The target is a putative acyltransferase from the Terrabacteria group.

Target sequence: MMIRPARVEDIPKMCNLMFQLTQHEISHRDMENRLNFVNESPFDFLYVCEEKSNIVGVLGFRIRENIEEVSKYGEISVIVVDLENRGKGIGRYLMNYAEQLAKEHGCVGTWLVSGFGREEEAHKFYKQLGYEITGYRFVKRN

Starting binder sequence: SEEGKKMVREFAEYVREQLAFIEKLEGDPELRERFEAKLRANIKLMFANQPELYEIFLELMAQ

Co-folded model of the target and the binder:
């Protein structure tokens, strides 16, 4: 089981995993455009977790520079584990990788907005990893 | 392992593509430096505690 940068051959499986996460379809062309964006950005990262040629997880990561103070955070922008591969510690493995990546880039910490759809289960998972709830995200659609 | 060697070959292709992209950034040294840091971190994390795979990677990159 190994985490590596995403590549064009991963697109079909990444699209599937994004659908599992959001319940919205992303075309292969749109996913390729996102991968190109990531590869042409020094602040954006996209990884897959591979087990025996199967893509079992996806991790999106961003370096977020703060304006209000001289520091930066690692944002976990996407994290999803394939439904058929849950309960194998893949989520913890992805979280550990993101935290190591944040440390390697001099980030003062790692943060995320919960995206698992089950608030109680997600909170328990992140709290066990040492995360704290520090605020609310407000969204206005156009 | 055979899976590990395959992954290293594919990662080497990724690194070559990123290096080619970085070479095109000669007009923006600050941006180039940021991409170089991104690439160094990716290499470091890929081969953490994997010295045999790292040797294979170095051989591939020397070609």
């Amino acid at each position: 089981m190994m985490i590596r940068p995403a590549r064009v051959e991963d697109i079909p499986k990444m699209c599937n995993l994004m659908f599992q996460l959001t319940q919205h379809e992303i075309s292969h062309r749109d996913m390729e455009n996102r991968l190109n964006f990531v590869n042409e950005s020094p602040f954006d990262f996209l990884y897959v977790c591979e087990e025996k040629s199967n893509i079992v997880g996806v991790l999106g990561f961003r370096i977020r520079e703060n304006i209000e103070e001289v520091s930066k955070y690692g944002e976990i922008s996407v994290i999803v584990v394939d439904l058929e591969n849950r309960g194998k510690g893949i989520g913890r493995y992805l979280m550990n990788y993101a935290e190591q990546l944040a440390k390697e880039h001099g980030c003062v910490g790692t943060w995320l907005v919960s995206g698992f759809g089950r608030e109680e289960e997600a909170h328990k998972f992140y709290k066990q990893l040492g995360y704290e709830i520090t605020g609310y995200r407000f969204v206005k659609r156009n | 392992s055979e899976e590990g060697k395959k992954m290293v070959r594919e990662f080497a292709e990724y690194v070559r593509e990123q290096l080619a992209f970085i070479e095109k950034l000669e007009g923006d040294p600050e941006l180039r430096e940021r991409f170089e840091a991104k690439l160094r971190a990716n290499i470091k994390l890929m081969f953490a505690n994997q010295p045999e795979l790292y040797e294979i990677f170095l051989e591939l990159m020397a070609q």

Every structure here, and every gain, loss or tie, is computed rather than measured.

## Step 1: Asn42 and Leu45

The starting binder, the first reference, receives Asn42 to Thr and Leu45 to Tyr in helix 2. Asn42 hydrogen-bonds to target Tyr47, and Leu45 rests against target Tyr97, Gln100, Leu101 and Glu104. The resulting complex is predicted to be far looser, and both changes are dropped. No reliable binding arrangement emerges, so a lost hydrogen bond and crowding by the ring are only possible causes.

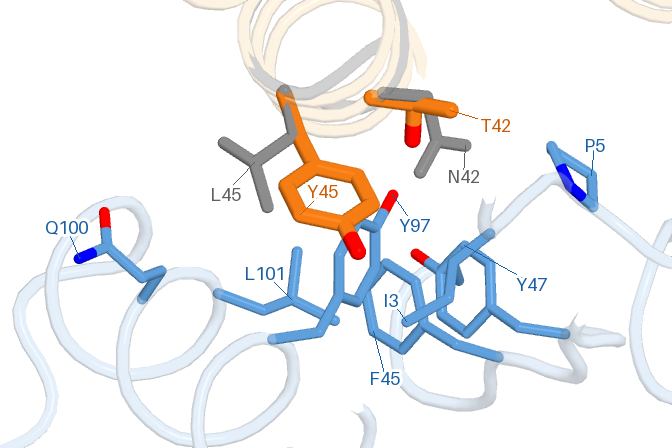
Leu45 to Tyr and Asn42 to Thr, overlaid on the earlier pose, with old side chains gray, new ones orange and target residues, including Tyr47, Tyr97 and Leu101, blue. Dashes in these pictures mark polar contacts in a single prediction; the text follows the consensus of the predictions, so the two can differ.

## Step 2: Lys38

Binder Lys38 to Gln replaces a helix 2 residue that hydrogen-bonds to the backbone of target Val38, Ser41 and Asp44 and lies against Pro42 and Phe45. Predicted binding is down, so lysine stays. Glutamine keeps only target Asp44 and Phe45, suggesting that lysine's reach and charged tip suit this cluster of backbone carbonyls.

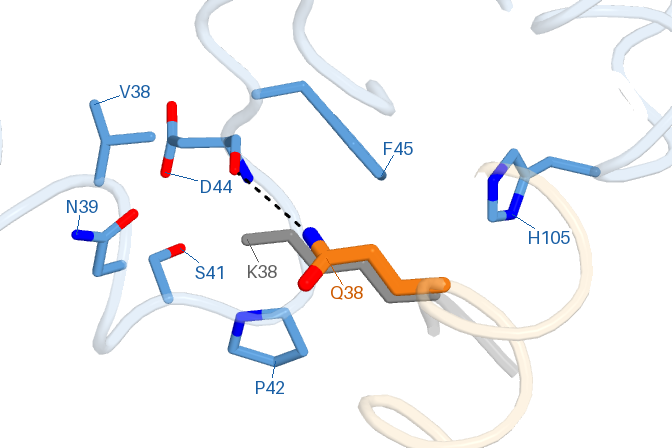
Lys38 to Gln, with target Val38, Ser41, Asp44 and Phe45.

## Step 3: Phe11 and Ala37

The binder takes Phe11 to Ser in helix 1 and Ala37 to Tyr in helix 2. Phe11 covers target Pro5, while Ala37 grazes target His105. The variant is expected to bind less avidly and is set aside. Tyr37 meets target His105 and bonds to the Glu104 backbone, and target Glu50 trades contact with binder Met7 for a salt bridge to binder Lys6. Ser11 makes no lasting contact, a loss that may outweigh the gains.

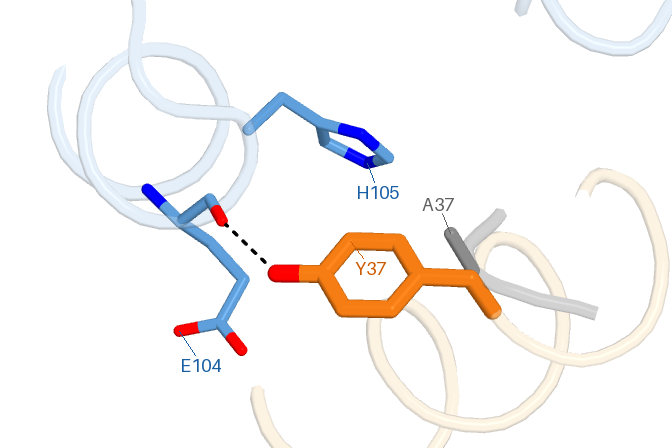
Ala37 to Tyr, with target Glu104 and His105.

## Step 4: Glu10 and Ala41

Next come binder Glu10 to Asp and Ala41 to Val. Glu10, in helix 1, forms a salt bridge with target Arg7 but sits near target Glu50; Ala41, in helix 2, touches target Glu104 and His105. The complex is predicted to be tighter, and this design becomes the reference. Asp10 still touches Arg7, and Val41 keeps alanine's partners. Less repulsion from Glu50 or fuller packing by valine could be responsible.

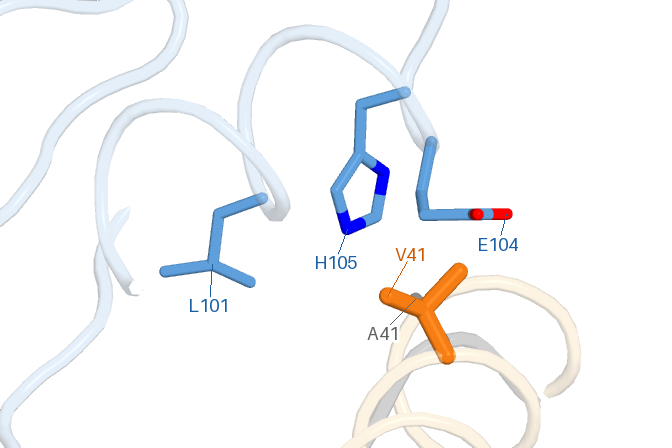
Ala41 to Val, with target Leu101, Glu104 and His105.

## Step 5: Gln18

Binder Gln18 to Arg lengthens a helix 1 side chain that only brushes target Asn39. Computed binding is up, and the change is kept. Arg18 lies against Asn39 and hydrogen-bonds to its backbone, probably helped by its longer reach. Binder Asn42 also gains contact with target Pro5.

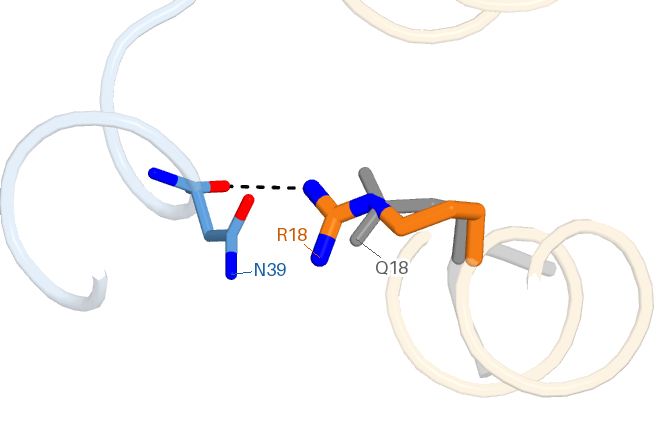
Gln18 to Arg, with target Asn39.

## Step 6: Arg18

Binder Arg18 to Asp reverses the charge of the residue now bonded to target Asn39. The binder is expected to hold the target less avidly, so arginine remains. Asp18 has no stable partner, plausibly because it is short and cannot donate a hydrogen bond to a carbonyl.

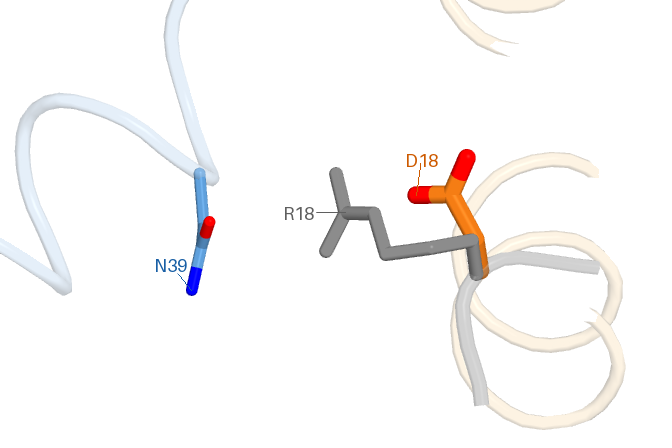
Arg18 to Asp, with target Asn39.

## Step 7: Leu31 and Val41

Leu31 to Glu and Val41 to Lys add charges to binder helix 2. Leu31 touches target Pro42, and Val41 touches target Glu104 and His105. The modelled complex is looser, and the reference stands. Lys41 keeps valine's partners, but Glu31 leaves Pro42, perhaps because a carboxylate suits the nonpolar ring poorly. Binder Asn42 loses target Pro5, while binder Leu45 gains Glu104. Either change could carry the cost.

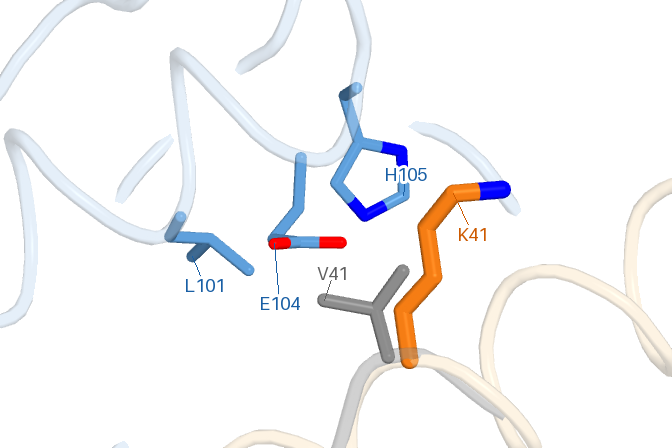
Val41 to Lys, with target Leu101, Glu104 and His105.

## Step 8: Met7, Asp10, Phe35 and Lys38

This step combines binder Met7 to Tyr, Asp10 to Trp, Phe35 to Leu and Lys38 to Tyr. Met7 touches target Met2 and Glu50, Asp10 now pairs with target Arg7, Phe35 covers target Glu40 through Pro42, and Lys38 bonds to the nearby backbone. Predicted binding is sharply down, and nothing is kept. The binder cannot be placed reliably. Losing Lys38 probably contributes, given step 2.

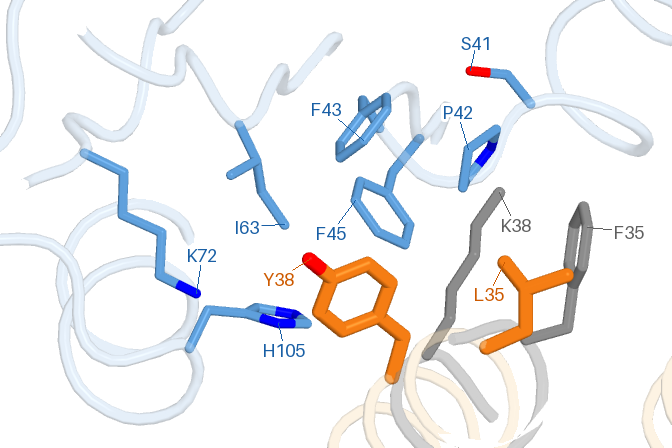
Lys38 to Tyr and Phe35 to Leu, with target Ser41, Pro42, Phe43 and Phe45.

## Step 9: Lys38 and Val41

Binder Lys38 to Leu and Val41 to Gln alter the residues facing the target's Ser41 loop and its Glu104 and His105, respectively. The variant is expected to bind far less avidly and is discarded. Its placement is too uncertain to read contacts from, but leucine's side chain cannot supply lysine's hydrogen bonds, a likely part of the cost.

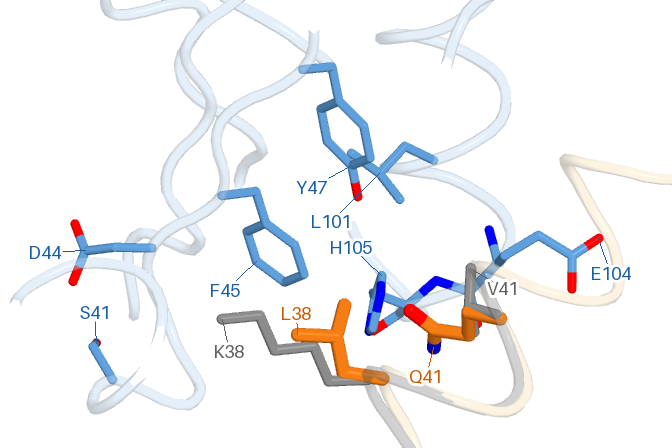
Lys38 to Leu and Val41 to Gln, overlaid on the earlier pose, with target Ser41, Asp44, Glu104 and His105.

## Step 10: Asp10, Lys38, Leu45 and Leu53

The binder changes are Asp10 to Phe, Lys38 to Leu, Leu45 to Ala and, in helix 3, Leu53 to Gly. The old residues meet the target at Arg7, the Ser41 loop, the Tyr97 helix and Met2, respectively. The complex is predicted to be much looser, and the reference holds. No dependable pose results; lost hydrogen bonds and reduced nonpolar packing may both matter.

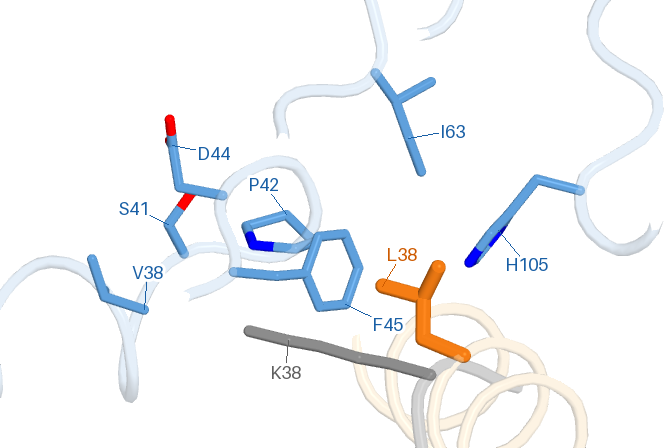
Lys38 to Leu, with target Val38, Ser41, Pro42 and Asp44.

## Step 11: Met7 and Phe35

Binder Met7 to Trp and Phe35 to Tyr enlarge two residues, the first touching target Met2 and Glu50, the second target Glu40, Ser41 and Pro42. Computed binding falls steeply, and neither is retained. Tyr35 adds a hydrogen bond to the Glu40 backbone, but Trp7 loses Glu50. Packing also disappears between binder Glu3 and target Lys52, and between binder Asn42 and target Pro5 and Tyr47. The added bulk may shift the binder.

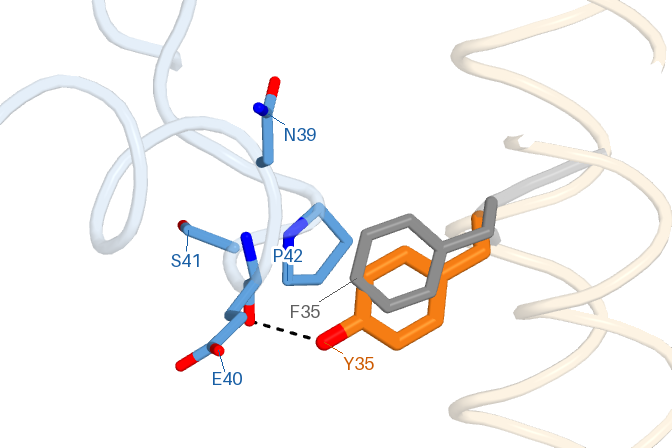
Phe35 to Tyr, with target Glu40, Ser41 and Pro42.

## Step 12: Tyr14, Phe35, Leu45 and Met46

The binder takes Tyr14 to Trp in helix 1, with Phe35 to Met, Leu45 to Met and Met46 to Gln in helix 2. Their target partners are, in order, Pro5, Glu40 through Pro42, the Tyr97 helix and Met2. This design is expected to bind more avidly and becomes the reference.

Trp14 spans target Pro5 and Arg7, both new methionines keep the existing partners, and Gln46 only skims target Met2 through Pro5. Binder Glu3 and Asp10 lose their packing against target Lys52 and Arg7. The broader ring or methionine's flexibility may help, but no change is isolated.

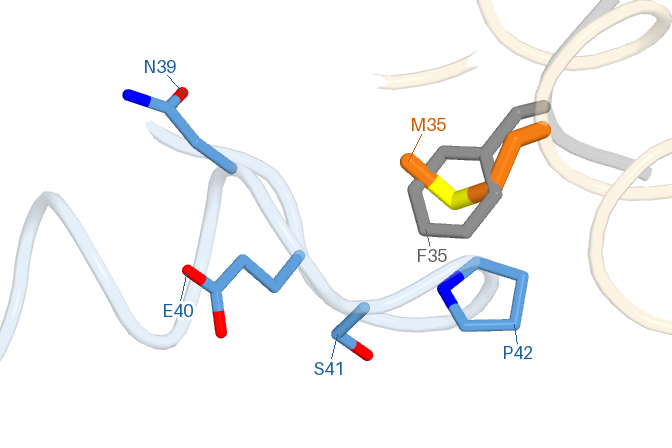
Phe35 to Met, with target Glu40, Ser41 and Pro42.

## Step 13: Trp14 and Phe21

In binder helix 1, Trp14 to Phe alters the contact with target Pro5 and Arg7, and Phe21 to Tyr the contact with target Glu40. The modelled complex is about as tight as with the reference, which stays. Phe14 keeps only Pro5, and Tyr21 still meets Glu40. Reaching Arg7 seems dispensable, unless the two changes offset each other.

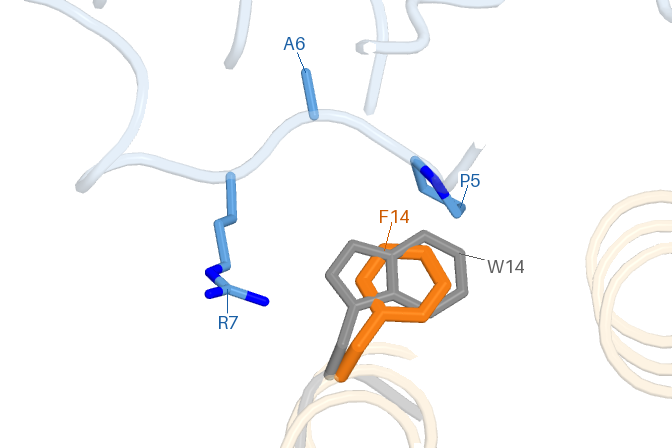
Trp14 to Phe, with target Pro5, Ala6 and Arg7.

## Step 14: Asn42

Binder Asn42 to Asp puts a charge on the hydrogen-bond partner of target Tyr47. Predicted binding is essentially flat, and asparagine stays. Asp42 preserves the bond, probably because both similarly sized side chains offer an oxygen to the tyrosine hydroxyl.

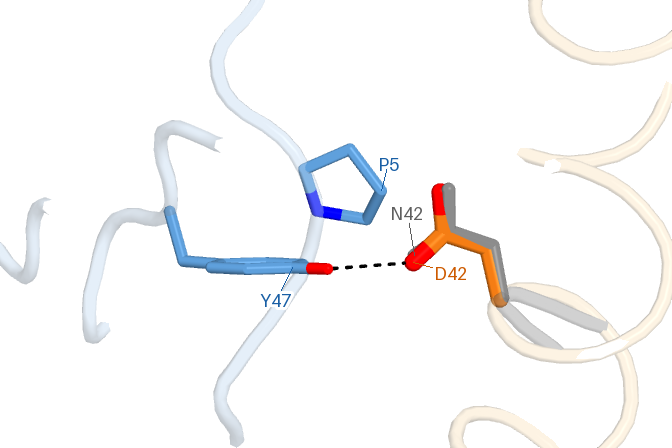
Asn42 to Asp, with target Pro5 and Tyr47.

## Step 15: Met35, Val41, Met45 and Ile56

Met35 to Phe, Val41 to Ala and Met45 to Leu restore starting binder residues facing target Glu40 through Pro42 and the Tyr97 to His105 helix. Ile56 to Glu alters a helix 3 position with no regular target partner. The binder is expected to bind less avidly, so none is adopted. Contacts hardly explain this: Leu45 adds target Glu104 and the rest persist. Reduced bulk at 41 or an effect of Glu56 on the binder's fold is possible.

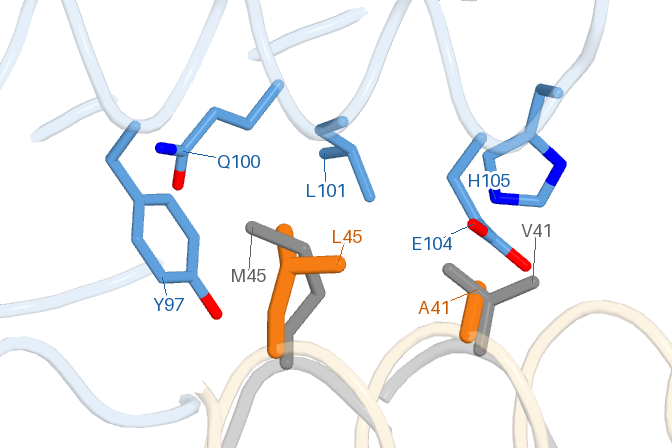
Met45 to Leu and Val41 to Ala, with target Tyr97, Leu101, Glu104 and His105.

## Step 16: Gln46

Binder Gln46 to Leu makes a residue that skims target Met2 through Pro5 nonpolar. The complex is predicted to be about as tight, and glutamine remains. Leu46 settles against target Met2 and Arg4, while binder Asp10 and Asn42 regain target Arg7 and Pro5. These extra contacts apparently add little.

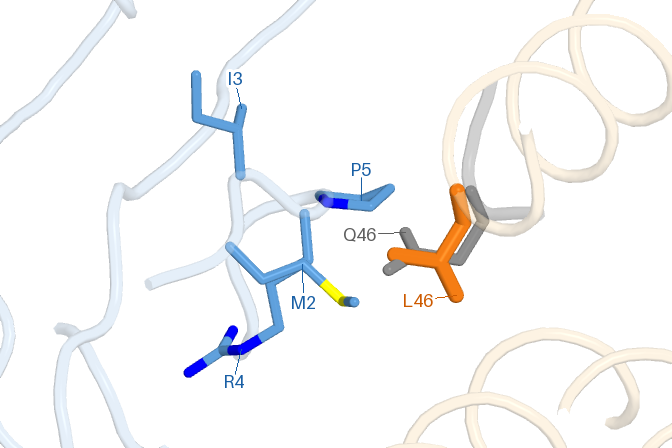
Gln46 to Leu, with target Met2, Ile3, Arg4 and Pro5.

## Step 17: Lys44 and Met45

Binder helix 2 receives Lys44 to Asn and Met45 to His. Lys44 forms a salt bridge with target Glu104, and Met45 lies on target Tyr97, Gln100 and Leu101. Computed binding is far down, and both are rejected. Asn44 loses hold of the target, although His45 keeps its neighbors and bonds to Glu104, and binder Gln46 gains target Arg4. The missing salt bridge and a polar ring on a largely nonpolar patch are both plausible costs.

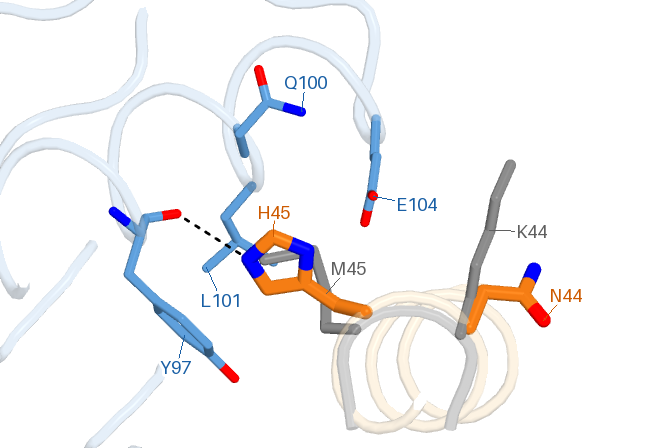
Met45 to His and Lys44 to Asn, with target Tyr97, Gln100, Leu101 and Glu104.

## Step 18: Asp10, Arg18, Phe21 and Leu31

The binder takes Asp10 to Gly, Arg18 to Leu, Phe21 to His and Leu31 to Ile. Asp10 grazes target Arg7, and the others touch target Asn39, Glu40 and Pro42, respectively. The variant is expected to bind much less avidly and is not kept. Gly10, Leu18 and His21 retain those contacts, but Ile31 scarcely reaches Pro42, and binder Lys38 loses it. Looser packing on that proline may combine with glycine's tendency to weaken helices.

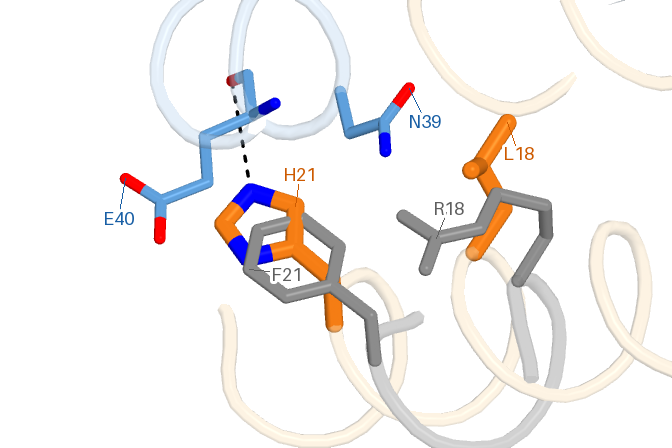
Phe21 to His and Arg18 to Leu, with target Asn39 and Glu40.

## Step 19: Met45

Binder Met45 to Tyr puts a ring where methionine meets target Tyr97, Gln100 and Leu101. The modelled complex is far looser, so methionine stays. Tyr45 loses Leu101, while binder Gln46 gains target Arg4 and a bond to the target Ile3 backbone. The rigid ring probably fits this patch poorly, which may also bear on step 1.

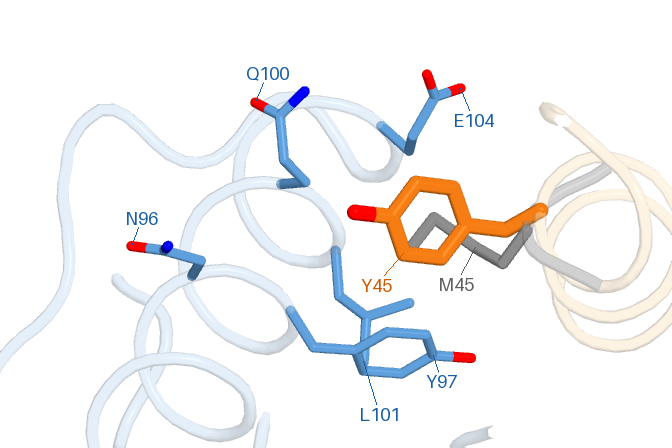
Met45 to Tyr, with target Tyr97, Gln100 and Leu101.

## What the predictions favor

The best design comes from step 12 and is predicted to bind far better than the start, with a confidently modelled interface. It carries Glu10 to Asp, Tyr14 to Trp, Gln18 to Arg, Phe35 to Met, Ala41 to Val, Leu45 to Met and Met46 to Gln.

Final binder sequence: SEEGKKMVRDFAEWVRERLAFIEKLEGDPELRERMEAKLRVNIKMQFANQPELYEIFLELMAQ

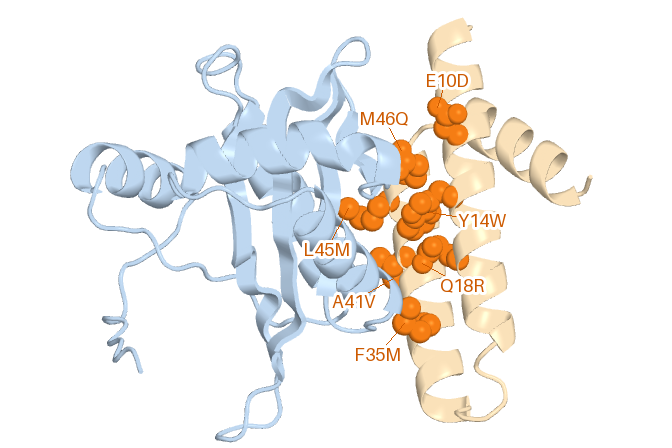
The final complex, with the target pale blue, the binder pale orange and side chains that differ from the start as orange spheres.

On binder helix 2, the predictions favor lysine at 38 for the backbone of target Val38, Ser41 and Asp44, with nonpolar Leu31 and Met35 around target Pro42. Further along, they favor Val41 and Lys44 beside target Glu104, although neither is tested alone, and Asn or Asp at 42 for target Tyr47. Binder position 45 suits a nonpolar, nonaromatic chain such as methionine against target Tyr97 and Leu101, while 46 accepts Gln or Leu.

On binder helix 1, they favor aromatic rings at 11 and 14 over target Pro5 and arginine at 18 reaching target Asn39. Binder Met7 and Phe21 remain against target Met2 and Glu40.

The clearest things to avoid in the binder are replacing Lys38, aspartate at 18 and tyrosine at 45. Large rings at 7 and replacements for Leu31 are also suspect, though seen only in combinations. An added hydrogen bond is not enough reason to keep a change: the variants in steps 3, 11, 17 and 19 each gain such bonding, give up existing packing, and are predicted to bind more weakly.